Student: The target is a DUF6455 domain-containing protein from Hoeflea, possibly just one domain of it, and the site lies on its helices.

Target sequence: MSVLDIFSRLTQQADLMDAMMKKLGVADEMWKLPDHAGVLRRAANRCLMCDRPDACEHWLANEANPDEAPGFCRNHDLFERVLENMENEAQPVT

Starting nanobody, numbered sequentially: QWQLVESGGGLVQAGGSLRLSCTASGFDSPPSSMGWYRQTAGNEREWVAFIDSFFAIKYADSVKGRFTISRDNAKNTVYLQMNSLKPEDTAVYYCAAQESAFNPEIHWGQGTPVTVSS

How do they meet?

Tutor: The binder's Ser33, Phe50 and Gln98 gather around target Phe7 and Thr11, while its Phe54 lies against target Met17, Met21, Trp31 and Leu40. Every structure and binding outcome here is computed rather than measured. Each step mutates the template, the best design so far.

Student: Is S100G+E105P predicted to strengthen or weaken binding?

Tutor: It is predicted to strengthen it, so both mutations enter the template. In CDR3, position 100 only grazes target Thr11 and Asp15, before and after, and position 105 makes no lasting contact. The contacts don't explain the gain.

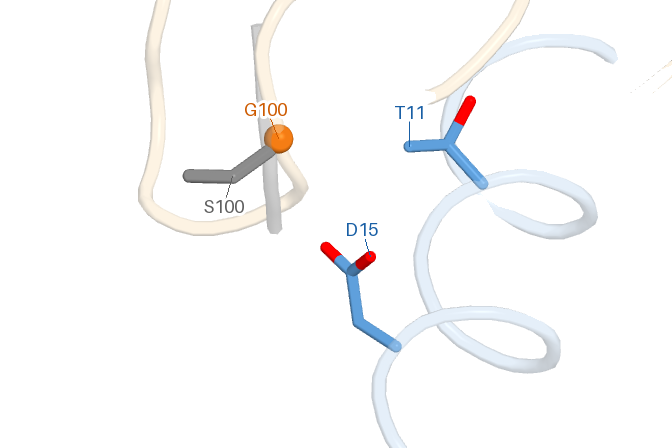
S100G near target Thr11 and Asp15, with the old side chain gray, the new residue orange and the target's residues blue. Only one of the repeated predictions is pictured each time, with dashes for its possible hydrogen bonds; the text goes by what most predictions agree on, which may be fewer bonds.

Student: Could D52N+S53R+A56L give a tighter hold?

Tutor: Yes, a tighter predicted hold, and all three CDR2 mutations carry forward. Asn52 keeps aspartate's contact with target Ala14 and adds hydrogen bonds to Gln13 and the Leu10 backbone. Arg53 replaces an unengaged serine and forms salt bridges with target Asp15 and Asp18. Leu56 extends alanine's packing to target Leu10 and Gln13. Matching an acidic patch plausibly helps, though no mutation is isolated.

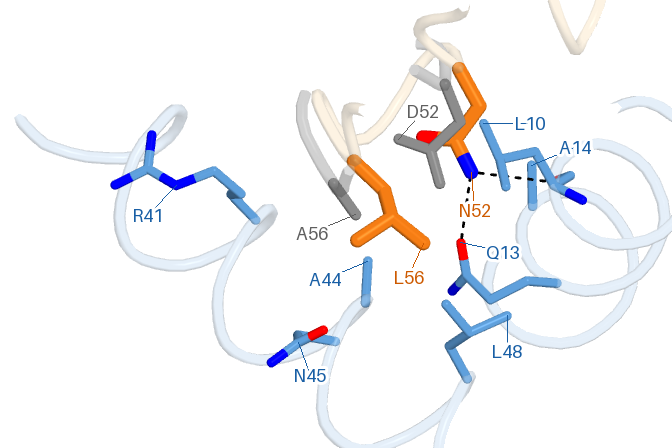
A56L and D52N beside target Leu10, Gln13, Ala14 and Leu48.

Student: Judge R53P+L56I+F102H: does binding drop?

Tutor: Yes, predicted binding drops sharply, and the binder has no reliable placement. Proline cannot keep arginine's salt bridges and may distort CDR2. Isoleucine also reshapes a packing residue, while the replaced Phe102 only skims target Glu57.

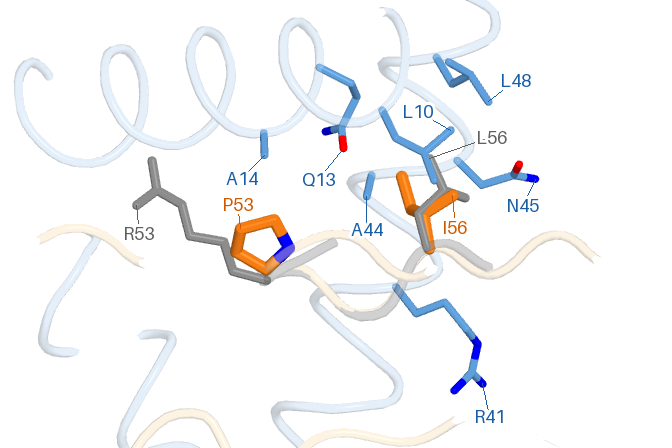
L56I and R53P overlaid on the earlier pose, near target Leu10, Gln13 and Ala14.

Student: Should N52L+F54I strengthen or weaken binding?

Tutor: It is predicted to weaken it greatly, with no trustworthy pose. Leucine lacks the hydrogen-bonding amide of Asn52, and isoleucine probably fills the space by target Met17 and Trp31 less well than phenylalanine.

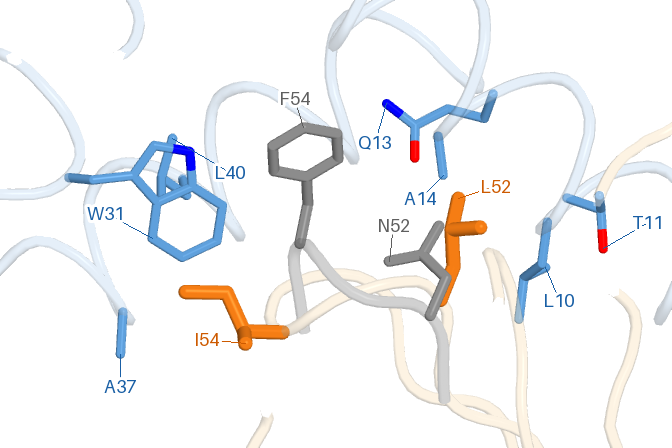
F54I and N52L overlaid on the earlier pose, near target Leu10, Gln13, Trp31 and Leu40.

Student: Could S33F+A101Y tighten the hold?

Tutor: No, the modelled hold is far looser. In CDR1, Phe33 touches target Phe7 and Leu10 but loses serine's hydrogen bonds to Thr11. In CDR3, Tyr101 keeps alanine's backbone bond to target Asp15 and adds packing on Thr11 and Gln12, so position 33 seems the likelier cause.

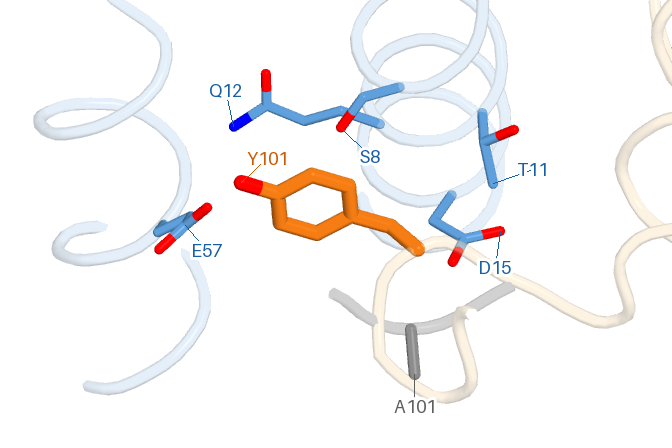
A101Y beside target Thr11, Gln12 and Asp15.

Student: Does binding drop with S33D+F50Y+F55L?

Tutor: Yes, it is predicted to drop steeply. Asp33 gives up serine's bonds to target Thr11. Tyr50 gains hydrogen bonds to the target backbone at Leu10 and Thr11 but leaves Val3 and Ile6. Leu55 trades packing on target Trp31 and Ala37 for a backbone bond to Arg41. The new bonds apparently cannot repay the losses.

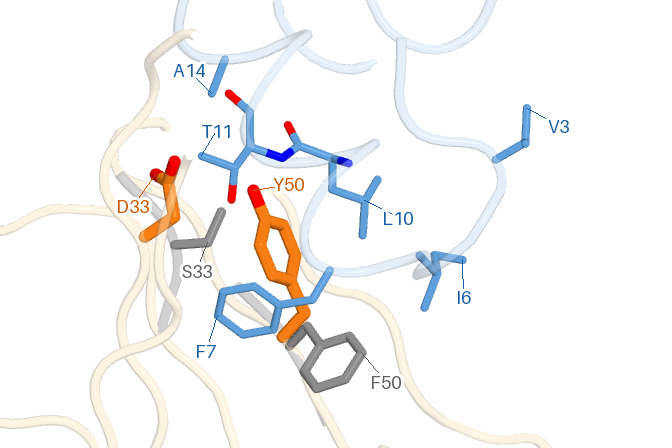
F50Y and S33D among target Val3, Ile6, Phe7, Leu10 and Thr11.

Student: Is F54W+F102L expected to strengthen or weaken binding?

Tutor: It is expected to weaken it. Trp54 keeps phenylalanine's contacts and adds a hydrogen bond to the target's Ala14 backbone, while position 102 stays peripheral. Binder Leu56 loses target Gln13, but the contacts offer no clear explanation.

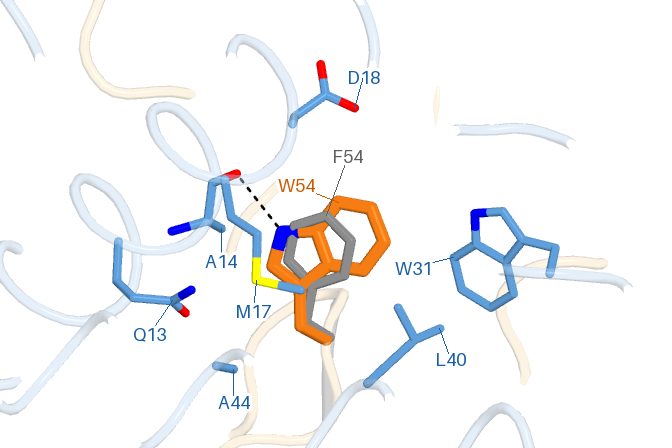
F54W among target Ala14, Met17, Trp31 and Leu40.

Student: Could N52T+L56A+K58I give a firmer grip?

Tutor: No, the predicted grip stays similar, and the template stands. Thr52 packs against target Leu10 and Ala14 without asparagine's hydrogen bonds, Ala56 reaches less far than leucine, and Ile58 covers target Ile6 and Leu10 as lysine does. Binder Phe50 picks up target Leu10, so nonpolar packing may offset the losses.

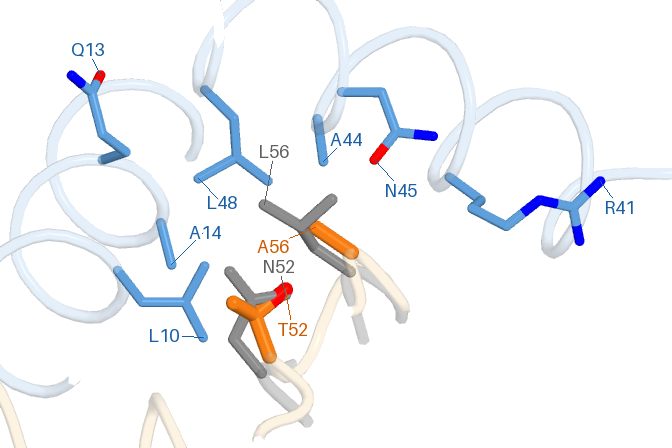
L56A and N52T near target Leu10, Ala14, Ala44 and Leu48.

Student: Judge F50W+L56Y+K58Y: does binding fall?

Tutor: Yes, computed binding falls a long way. Trp50 loses target Val3 and Ile6, Tyr58 also loses Ile6, and Tyr56 leaves target Leu10 and Gln13 while bonding to Asn45. Binder Ser33 and Asn52 both lose their bonds to the target backbone, suggesting that the bulkier rings disturb the fit.

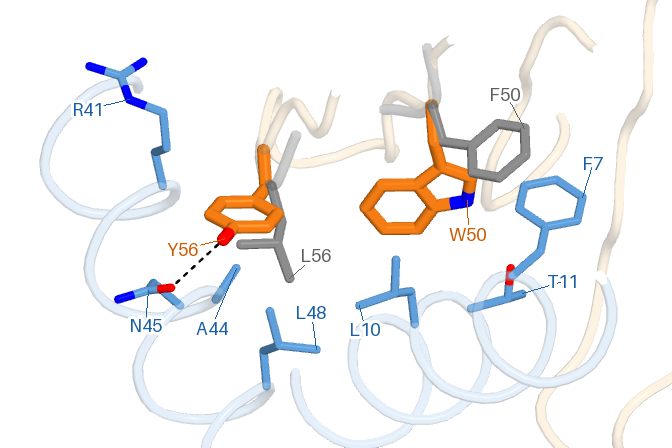
L56Y and F50W near target Phe7, Leu10, Arg41 and Asn45.

Student: Should L56A+A101F strengthen or weaken binding?

Tutor: It is predicted to strengthen it, and this becomes the template. Phe101 keeps the backbone bond to target Asp15 and adds packing against Thr11 and Gln12. Ala56 only brushes leucine's former partners, while binder Phe50 gains target Leu10. The added ring, the extra room in CDR2, or both may help.

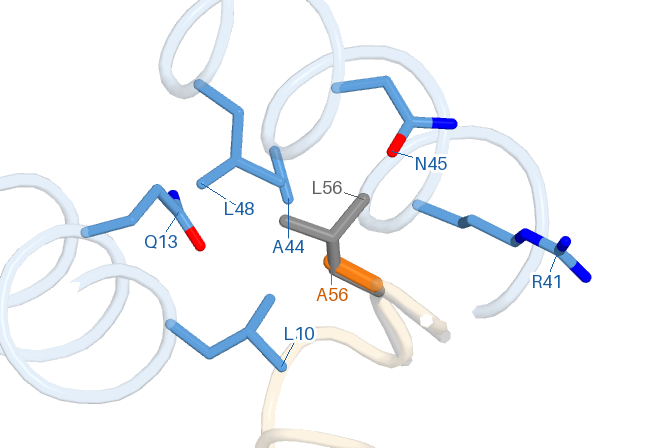
L56A near target Leu10, Gln13, Ala44 and Leu48.

Student: Could S32Y+A56V tighten the hold?

Tutor: No, the predicted hold is much looser, with no dependable pose. The template's Ser32 touches target Thr11 and hydrogen-bonds to Asp15, where tyrosine may not fit. Valine branches close to the backbone, like the earlier Ile56, and could also contribute.

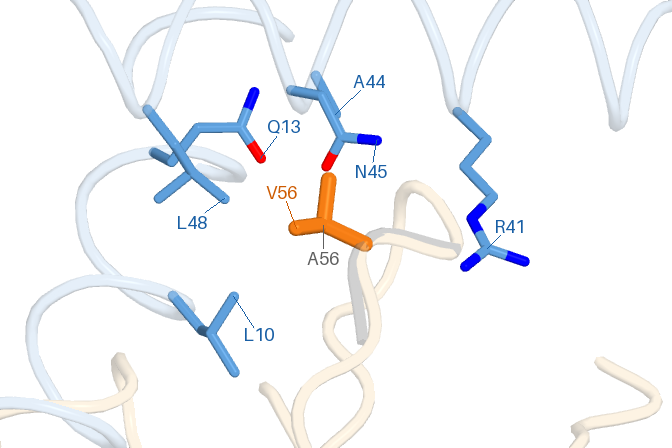
A56V overlaid on the earlier pose, near target Ala44, Asn45 and Leu48.

Student: Does binding drop with N52D+F101A?

Tutor: Yes, modelled binding drops heavily. Asp52 retains only target Ala14, and Ala101 loses the packing on target Thr11. Aspartate cannot donate asparagine's bond to the target backbone. Since the Thr52 variant holds steady without that bond, the added charge or the missing ring may matter more.

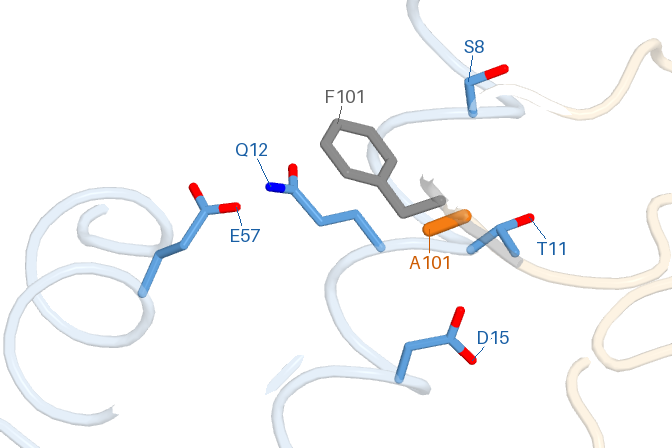
F101A beside target Thr11, Gln12 and Asp15.

Student: Is K58E+Q98R predicted to strengthen or weaken binding?

Tutor: Neither; predicted binding stays about the same, and the template is unchanged. Glu58 still rests on target Ile6 and Leu10, suggesting that packing matters more than charge there. In CDR3, Arg98 keeps glutamine's packing on target Phe7 and Thr11 but bonds to Ser8 instead of Thr11.

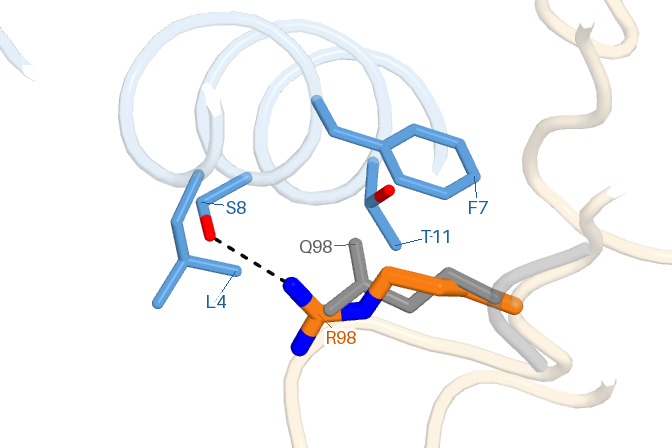
Q98R near target Phe7, Ser8 and Thr11.

Student: Could P31G+Q98R give a tighter hold?

Tutor: No, a far looser one is predicted. Arg98 again bonds to target Ser8, but now both it and binder Phe101 lose target Thr11. Position 31 has no stable contact either way. Because the previous step tolerates Arg98, glycine may be loosening a CDR1 shape that proline supports.

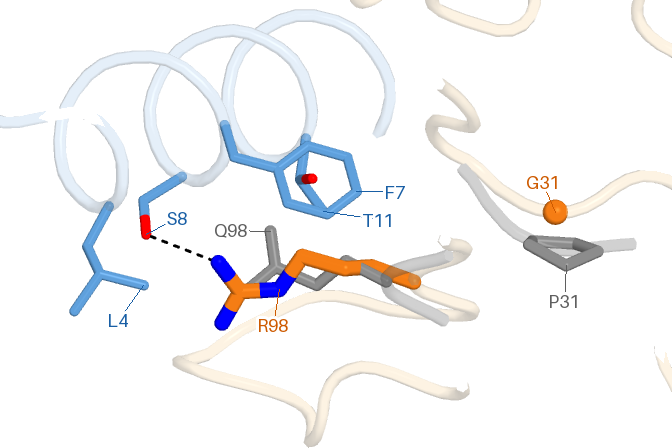
Q98R and P31G with target Phe7, Ser8 and Thr11.

Student: Judge F54M+A97Y: does binding drop?

Tutor: Yes, predicted binding plunges, and the pose is uncertain. Flexible methionine may replace the Phe54 ring poorly, and tyrosine may crowd the spot where Ala97 just grazes target Phe7. Either could be responsible.

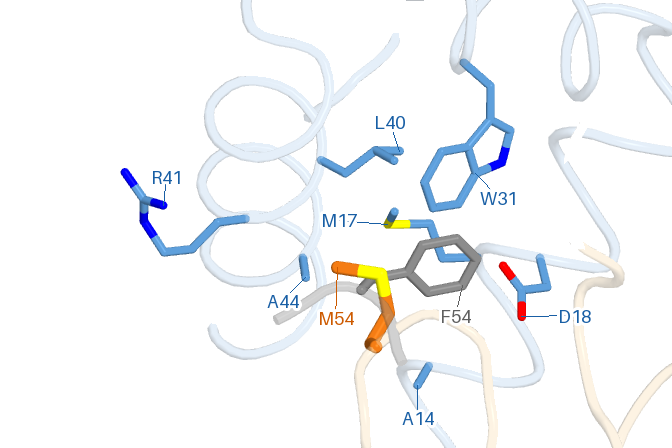
F54M overlaid on the earlier pose, among target Met17, Trp31 and Leu40.

Student: Should N52S+I57Y strengthen or weaken binding?

Tutor: It is predicted to weaken it. Ser52 loses asparagine's hydrogen bonds and, unlike threonine, scarcely reaches target Leu10 and Ala14. Tyr57 leans on target Arg41 just as isoleucine does, so position 52 is the likelier cause.

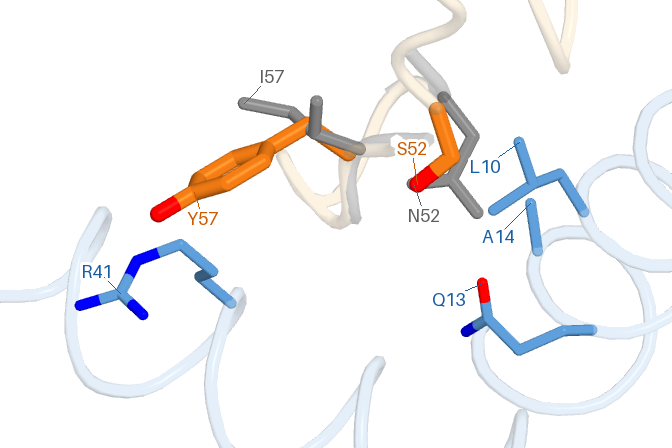
N52S and I57Y near target Leu10, Gln13, Ala14 and Arg41.

Student: Which design comes out best?

Tutor: The one carrying D52N+S53R+S100G+A101F+E105P, with position 56 back at alanine. Its predicted binding is far better than the start's, and its interface is confidently modelled.

Final sequence: QWQLVESGGGLVQAGGSLRLSCTASGFDSPPSSMGWYRQTAGNEREWVAFINRFFAIKYADSVKGRFTISRDNAKNTVYLQMNSLKPEDTAVYYCAAQEGFFNPPIHWGQGTPVTVSS

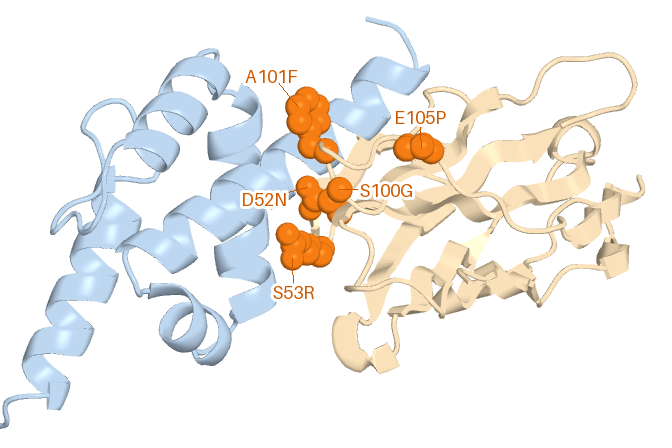
The final complex, with the target pale blue, the binder pale orange and the side chains that differ from the start as orange spheres.

Student: What does this target want from a binder?

Tutor: The predictions favor small polar Ser32 and Ser33 against target Asp15 and Thr11, a neutral Asn52 that packs and hydrogen-bonds along that helix, and a positive Arg53 facing target Asp15 and Asp18. Phenylalanines supply much of the packing: binder Phe50 around target Phe7, binder Phe54 in the hydrophobic patch by target Met17 and Trp31, and binder Phe101 over target Thr11 and Gln12.

On the binder, position 58 looks tolerant, and alanine suffices at 56. The predictions lean against bulk at 32, 33 or 50, negative charge at 33 or 52, and replacing Pro31 or Phe54. Because the mutations come in groups, each of these preferences is an inference.